Target: MSRSFPTRASLAAALLAAGLVTAQAQPAPTTTTPSATTPTTAANSGSSGTASGSNATSGAARGAAVPAADRRFVEKAAMGGMAEVELGRLAQQKAQNDQVKQFGQRMVDDHSRANSELMQIATGKGMQPPTTLDKKAQSDRAKLEKLSGADFDRQYMAHMLADHKKDIAEFQKEAKSGRDADIKAFAAKTLPTLQDHLKLAQTTHAAVRGGAKGNAKH

Starting binder: SSREIQEAYLKLWELYGLFNRAMEGDPEARREFYRLRRELYRFFREHGRLPEAERFIRRLEEELARQ

Structure prediction before any mutation:
Amino acid sequence: MSRSFPTRASLAAALLAAGLVTAQAQPAPTTTTPSATTPTTAANSGSSGTASGSNATSGAARGAAVPAADRRFVEKAAMGGMAEVELGRLAQQKAQNDQVKQFGQRMVDDHSRANSELMQIATGKGMQPPTTLDKKAQSDRAKLEKLSGADFDRQYMAHMLADHKKDIAEFQKEAKSGRDADIKAFAAKTLPTLQDHLKLAQTTHAAVRGGAKGNAKH
Amino acid sequence: SSREIQEAYLKLWELYGLFNRAMEGDPEARREFYRLRRELYRFFREHGRLPEAERFIRRLEEELARQ
């Protein structure tokens, strides 16, 4: 008689909460009027002597020295990178279409590399980026995890398309307007990879939507 | 090498996640933290020191010990 061998359970089920939303194209705002009103109060202090620096040395103080917009970018990039790796692994496990599996592998490889670079920057600046998905990202993962077959393929690729369009916009903004040189350089360096991902996502999404088996009618 | 530095910072990312769960009282995450920390210190001995990463780990250890 053969003995049963218990399978190694390696992965705890993730728990997520928040709804999947259909992405709708929204019209962009059309104009910004620059209002350049300079206050004319020119109180110019005279030169001062030497200043003895005070000794405030905390890790939080170092992170706070990074401009707020750059800090928010790091937080969003870390969250997005984690989500892309987790969802990419899910696609490697669940996708039916081989192109979707390969896309998932690419997400794992490229976003793990980007996450590592971002962690190096954050560590050097005393920042503490998020290490767990927020509720929205958890819910998005949970909805995809319940799908299978062609339904998984279509919804995963649609999600990846929407996410990469959003990520590209965020990385373009940081690469153009970032004030921290290292974070700005990271955004600029990573942007071509995200653009390649978007092109691959568009092609792969079309392949899983364009199955040409629209309606089966009698 | 660049690949080895990337691997170290990926492990550091995981270690920091375990730290946060351990601070919330997860005893398995606390055990996993010390296991991965040992692995990271071995990695530094074998592939070269990363002082910023090592300083960050020590800060996590000190906070966890105070709990």
């Amino acid at each position: 008689m053969s003995r049963s061998f218990p399978t190694r359970a390696s992965l705890a089920a993730a728990l997520l909460a928040a709804g999947l939303v259909t992405a709708q194209a929204q019209p962009a705002p059309t104009t910004t009027t620059p209002s350049a009103t300079t206050p004319t109060t020119a109180a110019n202090s005279g030169s001062s002597g030497t200043a003895s620096g005070s000794n405030a040395t905390s890790g939080a103080a170092r992170g706070a020295a990074v401009p707020a917009a750059d800090r928010r970018f790091v937080e969003k990039a870390a969250m997005g990178g984690m989500a892309e790796v987790e969802l990419g692994r899910l696609a490697q496990q669940k996708a039916q279409n081989d192109q979707v599996k390969q896309f998932g592998q690419r997400m794992v490889d490229d976003h793990s590399r980007a996450n590592s670079e971002l962690m190096q920057i954050a560590t050097g600046k005393g920042m503490q980026p998020p290490t767990t998905l927020d509720k929205k990202a958890q819910s998005d993962r949970a909805k995809l995890e319940k799908l299978s077959g062609a339904d998984f393929d279509r919804q995963y690729m649609a999600h990846m398309l929407a996410d990469h369009k959003k990520d590209i916009a965020e990385f373009q903004k940081e690469a153009k307007s970032g004030r921290d040189a290292d974070i700005k350089a990271f955004a600029a360096k990573t942007l071509p990879t995200l653009q390649d991902h978007l092109k691959l996502a568009q092609t792969t999404h079309a392949a899983v939507r364009g199955g040409a088996k629209g309606n089966a009618k009698h | 090498s660049s690949r080895e530095i990337q691997e170290a910072y990926l492990k550091l990312w995981e270690l920091y996640g375990l730290f946060n769960r351990a601070m919330e009282g997860d005893p398995e995450a606390r055990r996993e933290f010390y296991r991965l920390r040992r692995e990271l210190y071995r990695f530094f001995r074998e592939h070269g020191r990363l002082p910023e990463a090592e300083r960050f780990i020590r800060r996590l250890e000190e906070e966890l010990a105070r709990q």

The target is a bacterial DUF4142 domain-containing protein, and the binder is a helical minibinder of 67 residues. The site lies along the target's helical stretch from S112 to G124 and the loop that follows, with A78 and M82 nearby. At the start, W13 and Y16 on the binder's first helix pack against target M119. All the structures and binding outcomes here are computer predictions, not measurements.

The first mutant is Y9→S + R59→V, and in the prediction it seems to bind far less strongly than the starting design, our incumbent. Binder Y9, on the first helix, only grazes target T123, while R59 on the third helix has no stable contact. The mutant cannot be placed with confidence. Losing an aromatic ring near the interface could hurt, as could putting a poor helix former like valine at 59, but the pair doesn't separate these effects.

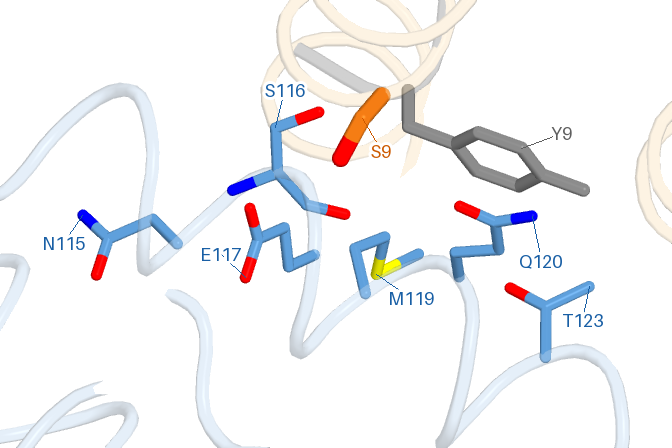
Y9→S overlaid on the earlier pose near target S116, M119, Q120 and T123, with the old side chain gray, the new one orange and target residues blue. The close-ups each come from a single predicted structure, whose polar contacts are dashed; a bond that most other predictions lack is treated as absent in the text.

Next is Q6→R, which, put simply, is predicted to make the binder stick less tightly. Q6 sits early in the first helix without a lasting hold on the target, and with arginine there is no reliable pose. A positive charge may be unwelcome close to target R113.

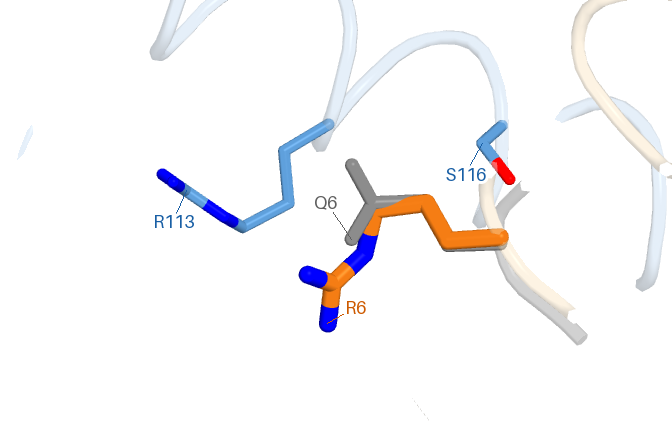
Q6→R overlaid on the earlier pose, with target R113 and S116.

According to the prediction, Q6→A makes the binder worse at holding the target. Again the placement becomes uncertain. Alanine is small, neutral and comfortable in helices, so charge repulsion cannot explain both results at this position. Glutamine may contribute something the starting contacts don't reveal.

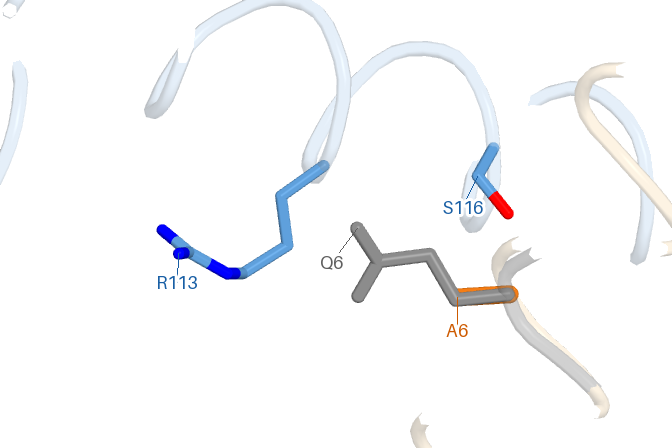
Q6→A overlaid on the earlier pose, with target R113 and S116.

With W13→S, the modelled complex weakens greatly. The tryptophan lies against target M119, whose flexible, sulfur-containing side chain is a good partner for an aromatic face. Serine offers almost none of that surface, and no dependable pose remains. I read this as the loss of a hydrophobic anchor.

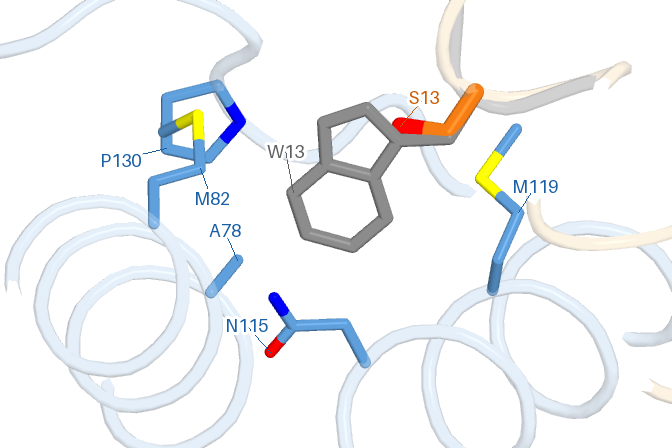
W13→S overlaid on the earlier pose, with target A78, M82, N115, M119 and P130.

Applied to the incumbent, Y9→F + L10→W strongly disfavors predicted binding. Y9 has only its light touch on target T123, neighboring L10 has no regular partner, and the mutant finds no convincing placement. One replacement removes a hydroxyl and the other adds a bulky ring system. Crowding at 10 is plausible, but either could be responsible.

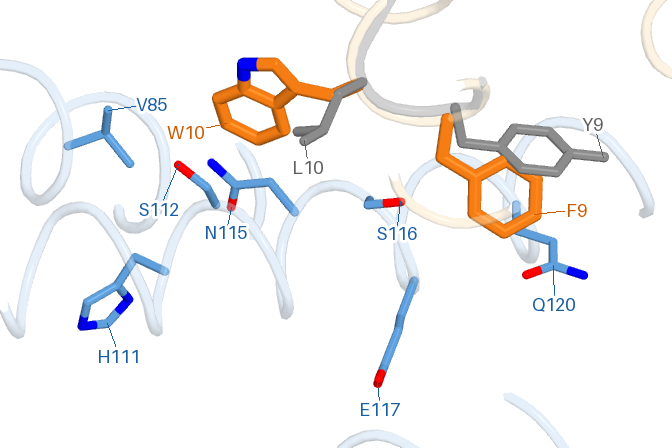
Y9→F + L10→W overlaid on the earlier pose, with target H111, S112, N115, S116 and Q120.

The L12→Q + E52→K mutant seems, by computation, to bind less strongly than the incumbent. Neither L12 on the first helix nor E52 on the third engages the target consistently, and the mutant's pose is unresolved. Making a hydrophobic position polar while reversing a charge could disturb the binder's own helices, though the contacts don't settle it.

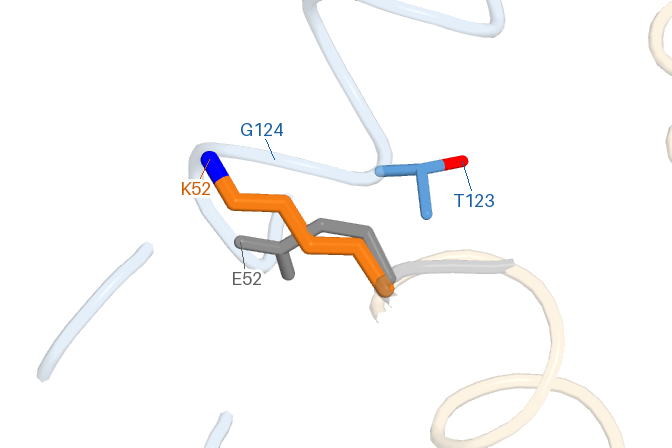
E52→K overlaid on the earlier pose, with target T123 and G124.

In plain terms, S1→M is predicted to make the binder stick far more tightly. Serine at the binder's N-terminal tip makes no steady contact, whereas methionine packs against target S116, E117 and Q120, and the binder adopts a different pose. Those residues are polar, but their side chains include carbon segments that a long, flexible methionine can lie along. That probably helps secure this end of the binder, although the gain may belong to the whole new arrangement. This mutant becomes the incumbent, and M1 is carried forward.

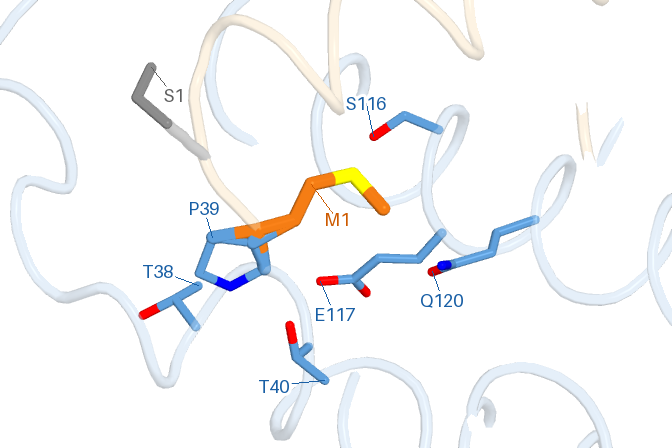
S1→M with the old binder laid onto the new pose, showing target S116, E117 and Q120.

By the prediction, G17→M leaves the binder much worse at holding the target. G17, one turn beyond W13, just brushes target T131. Methionine instead reaches target M82 and E86, with the binder in a different pose. A new contact is not automatically a gain, and this one may come at the expense of a better overall fit.

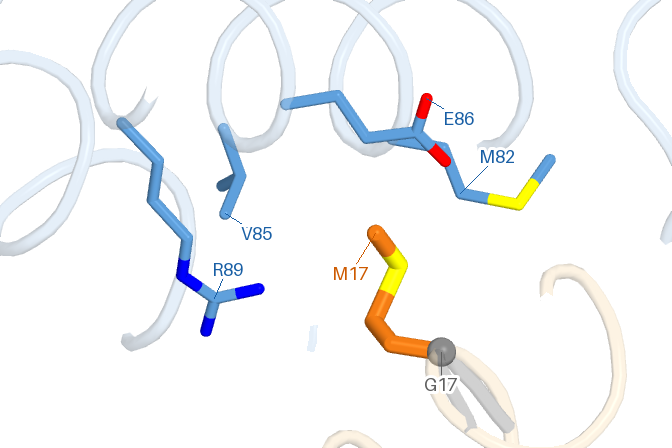
G17→M with the old binder laid onto the new pose, showing target M82, V85, E86 and R89.

Owing to E14→R, the complex is expected to weaken sharply. The glutamate, on the first helix, rests against target L15, presumably through the carbon part of its side chain. Arginine keeps no stable contact, and the pose changes. Its extra length or opposite charge may upset the arrangement, but there is no lost salt bridge to point to.

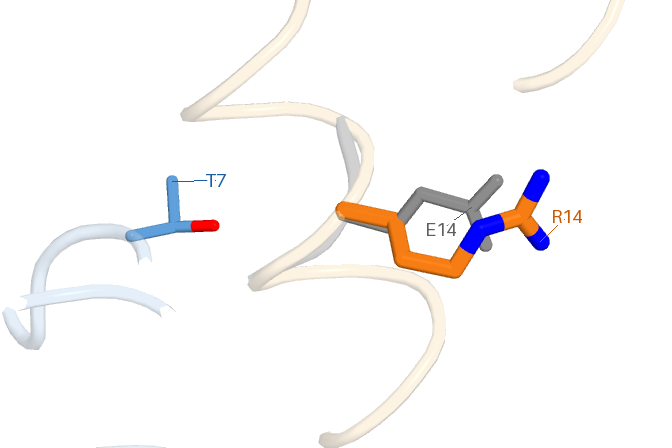
E14→R with the old binder laid onto the new pose, showing target T7.

On the incumbent, G17→L is roughly neutral for predicted binding, so glycine stays. The faint contact with target T131 gives way to leucine packing on target M82, again in a different pose. Since leucine is tolerated where methionine is costly, this position doesn't simply forbid a side chain. Methionine's longer reach toward acidic target E86 might be the difference, but touching M82 brings no net benefit in either mutant.

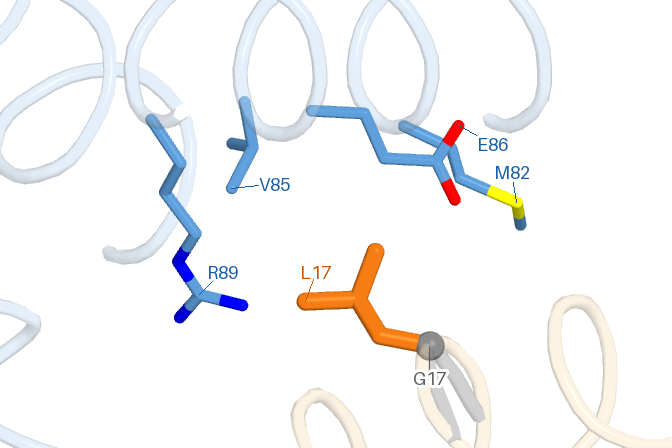
G17→L with the old binder laid onto the new pose, showing target M82, V85, E86 and R89.

It seems from the prediction that the L12→F mutant binds far less strongly than the incumbent. In the pose that came with M1, L12 packs on target M119, and with phenylalanine no trustworthy pose emerges. Both side chains are hydrophobic, so shape is the likelier issue: a rigid, flat ring may not fit where branched leucine does.

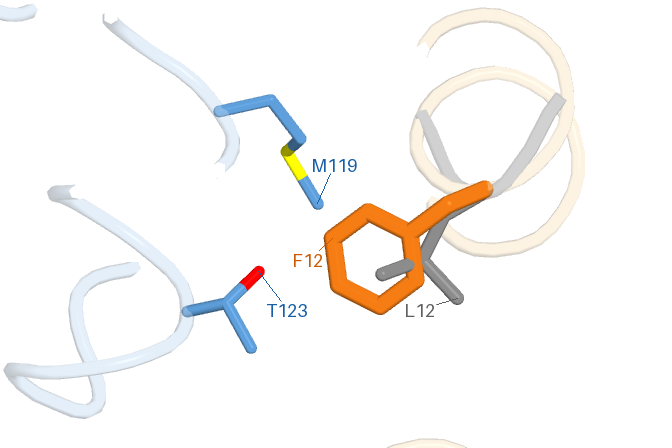
L12→F overlaid on the earlier pose, with target M119 and T123.

Put simply, N20→K makes the modelled binder stick more tightly. Asparagine, toward the far end of the first helix, scarcely reaches target T131. Lysine both packs against that threonine and hydrogen-bonds to it, with a shift in pose. Its long carbon chain and terminal amino group seem well suited to an exposed loop that offers both packing surface and oxygen acceptors. K20 joins M1 in the incumbent.

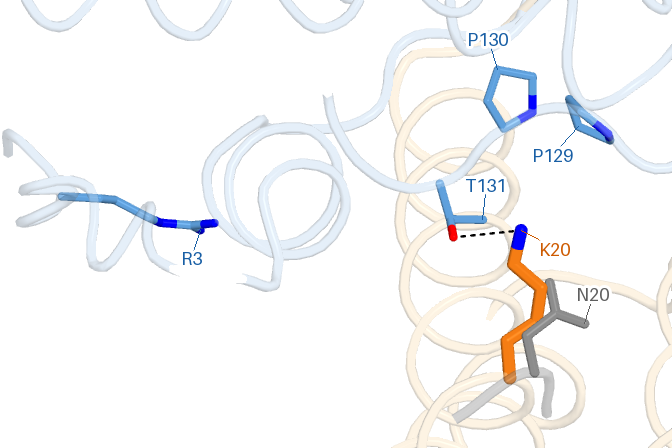
N20→K, with target R3, P129, P130 and T131.

The prediction has Y16→V + H47→Y making the binder better at holding the target. Valine at 16 packs on target Q128 and T131, just as tyrosine did, and position 47 on the second helix has no steady contact before or after. The differences appear elsewhere as the pose shifts. Binder Y9 now packs on target T123, and binder F19 on target Q128. K20 trades its hydrogen bond to target T131 for one to the backbone of target P129, while W13 loses its contact with T131.

A smaller residue at 16 may let the helix settle differently against the loop, but Y47 could also act through the binder's fold, so neither replacement gets sole credit. Both go into the incumbent.

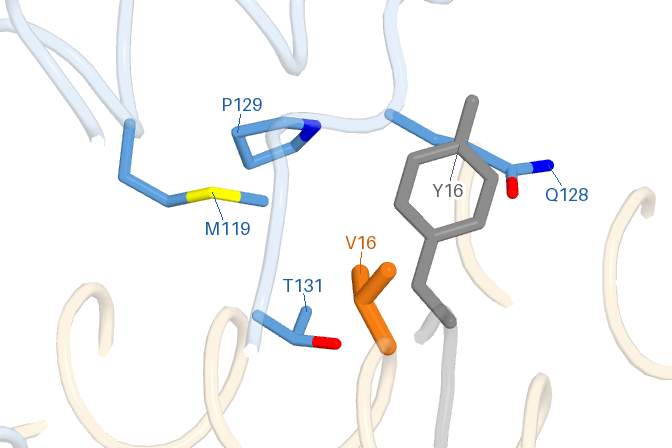
Y16→V, with target M119, Q128, P129 and T131.

With F19→H + R21→K, the computed complex holds together about as well as before, and the incumbent is unchanged. F19 lies against target Q128, whereas the smaller, more polar histidine only skims it in a shifted pose. Position 21, also on the first helix, has no persistent contact as either basic residue. Full packing at 19 appears dispensable, at least in this combination.

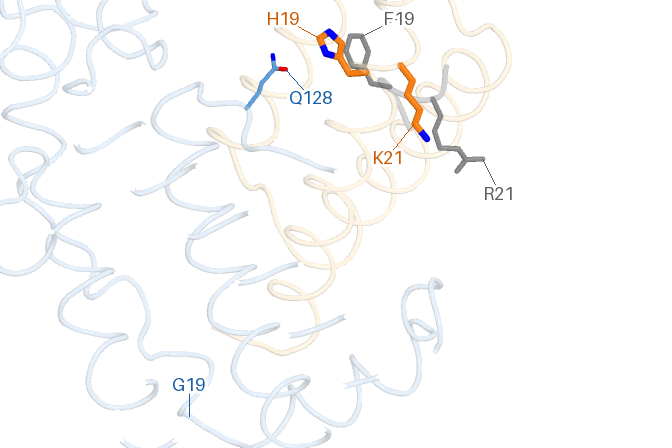
F19→H + R21→K, with target G19 and Q128.

Introduced into the incumbent, R3→Q heavily disfavors binding in the model. Binder R3, at the beginning of the first helix, has no regular target partner, yet the mutant loses any confident placement. The replacement removes a positive charge, but the contacts don't explain why that should matter so much.

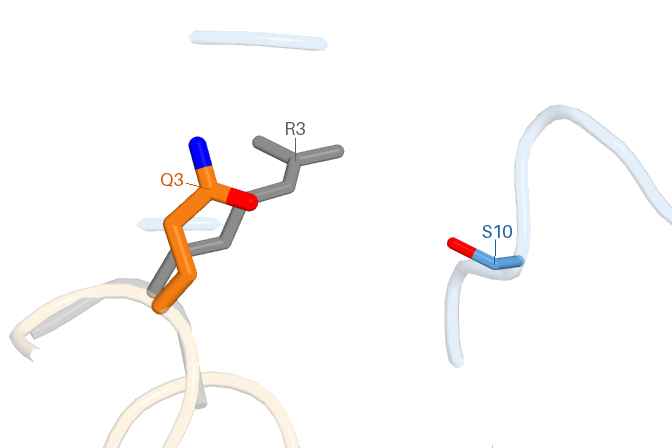
R3→Q overlaid on the earlier pose, with target S10.

The E52→G mutant appears to bind far less strongly than the incumbent in the prediction. E52 now lightly touches target T123 and G124, and the glycine version has no well-defined pose. That is little contact to lose, so I suspect glycine's flexibility also loosens the binder's third helix.

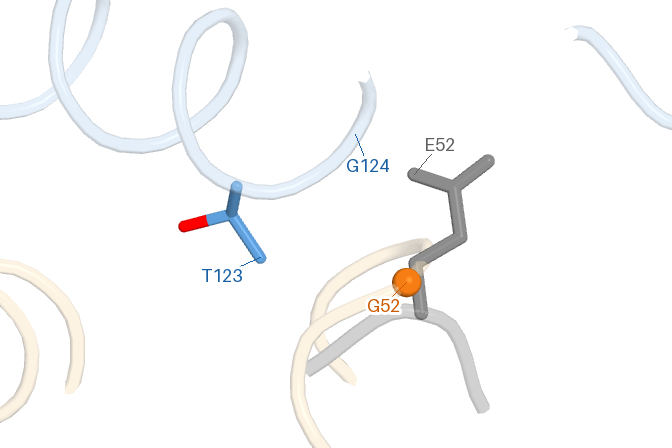
E52→G overlaid on the earlier pose, with target T123 and G124.

Simply put, R21→K alone is predicted to make the binder stick far less tightly. R21 has no stable target contact and lysine keeps the charge, yet the pose becomes unreliable. The same replacement was tolerated alongside F19→H. The contacts account for neither the drop nor that difference, so be wary of calling a replacement safe because it looks conservative.

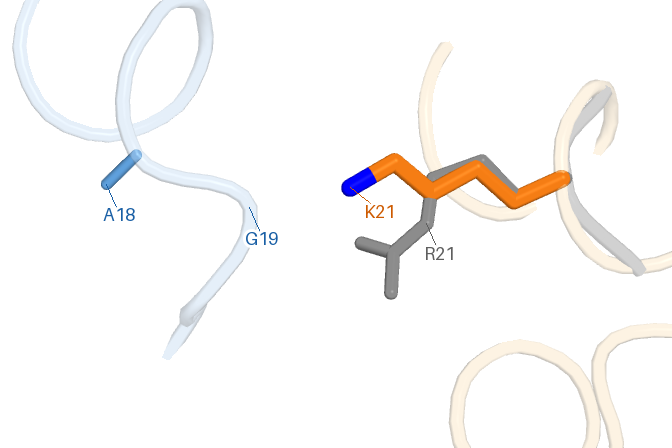
R21→K overlaid on the earlier pose, with target A18 and G19.

The best design overall carries S1→M + Y16→V + N20→K + H47→Y. It has a confidently modelled interface and is predicted to bind far better than the start.

Final binder: MSREIQEAYLKLWELVGLFKRAMEGDPEARREFYRLRRELYRFFREYGRLPEAERFIRRLEEELARQ

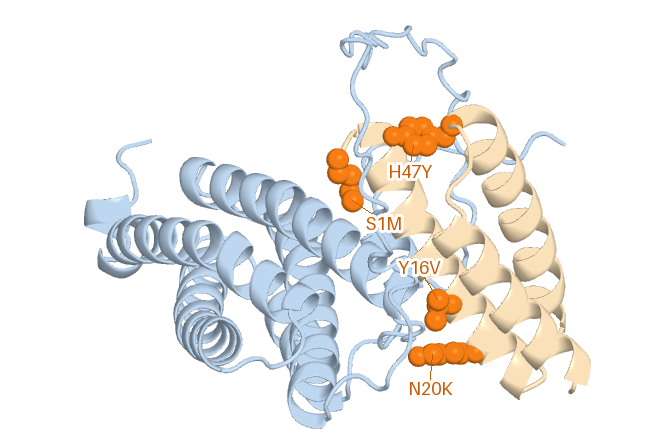
The final complex, with the target pale blue, the binder pale orange and side chains that differ from the start shown as orange spheres.

For this target, the predictions favor one long binder helix with a hydrophobic center around target M119. Keep a large aromatic at 13: the final W13 packs on target A78, M82, N115, M119 and P129 and hydrogen-bonds to the backbone of P130. Around it, aromatic Y9 covers target S116, M119, Q120 and T123, aliphatic L12 meets target M119 and T123, and L10 meets target A12, N115 and S116. From the third helix, F56 adds packing on target M119, T123 and G126, though it is never varied.

At the N-terminal end, the predictions favor a long, flexible nonpolar residue at 1 against target S116, E117 and Q120, and glutamine at 6 beside target R113 and S116. At the other end, they favor a long hydrogen-bond donor at 20 that can reach the target loop. Compact V16, tested only together with Y47, suffices against target Q128 and T131, and F19 also rests on Q128.

The replacements to avoid, on these predictions, are serine at 13, phenylalanine at 12, methionine at 17, arginine at 14, arginine or alanine at 6, and glycine at 52. Both pairs that alter Y9 also fare badly. Binder R3 and R21 are best left alone too, even though neither holds the target directly.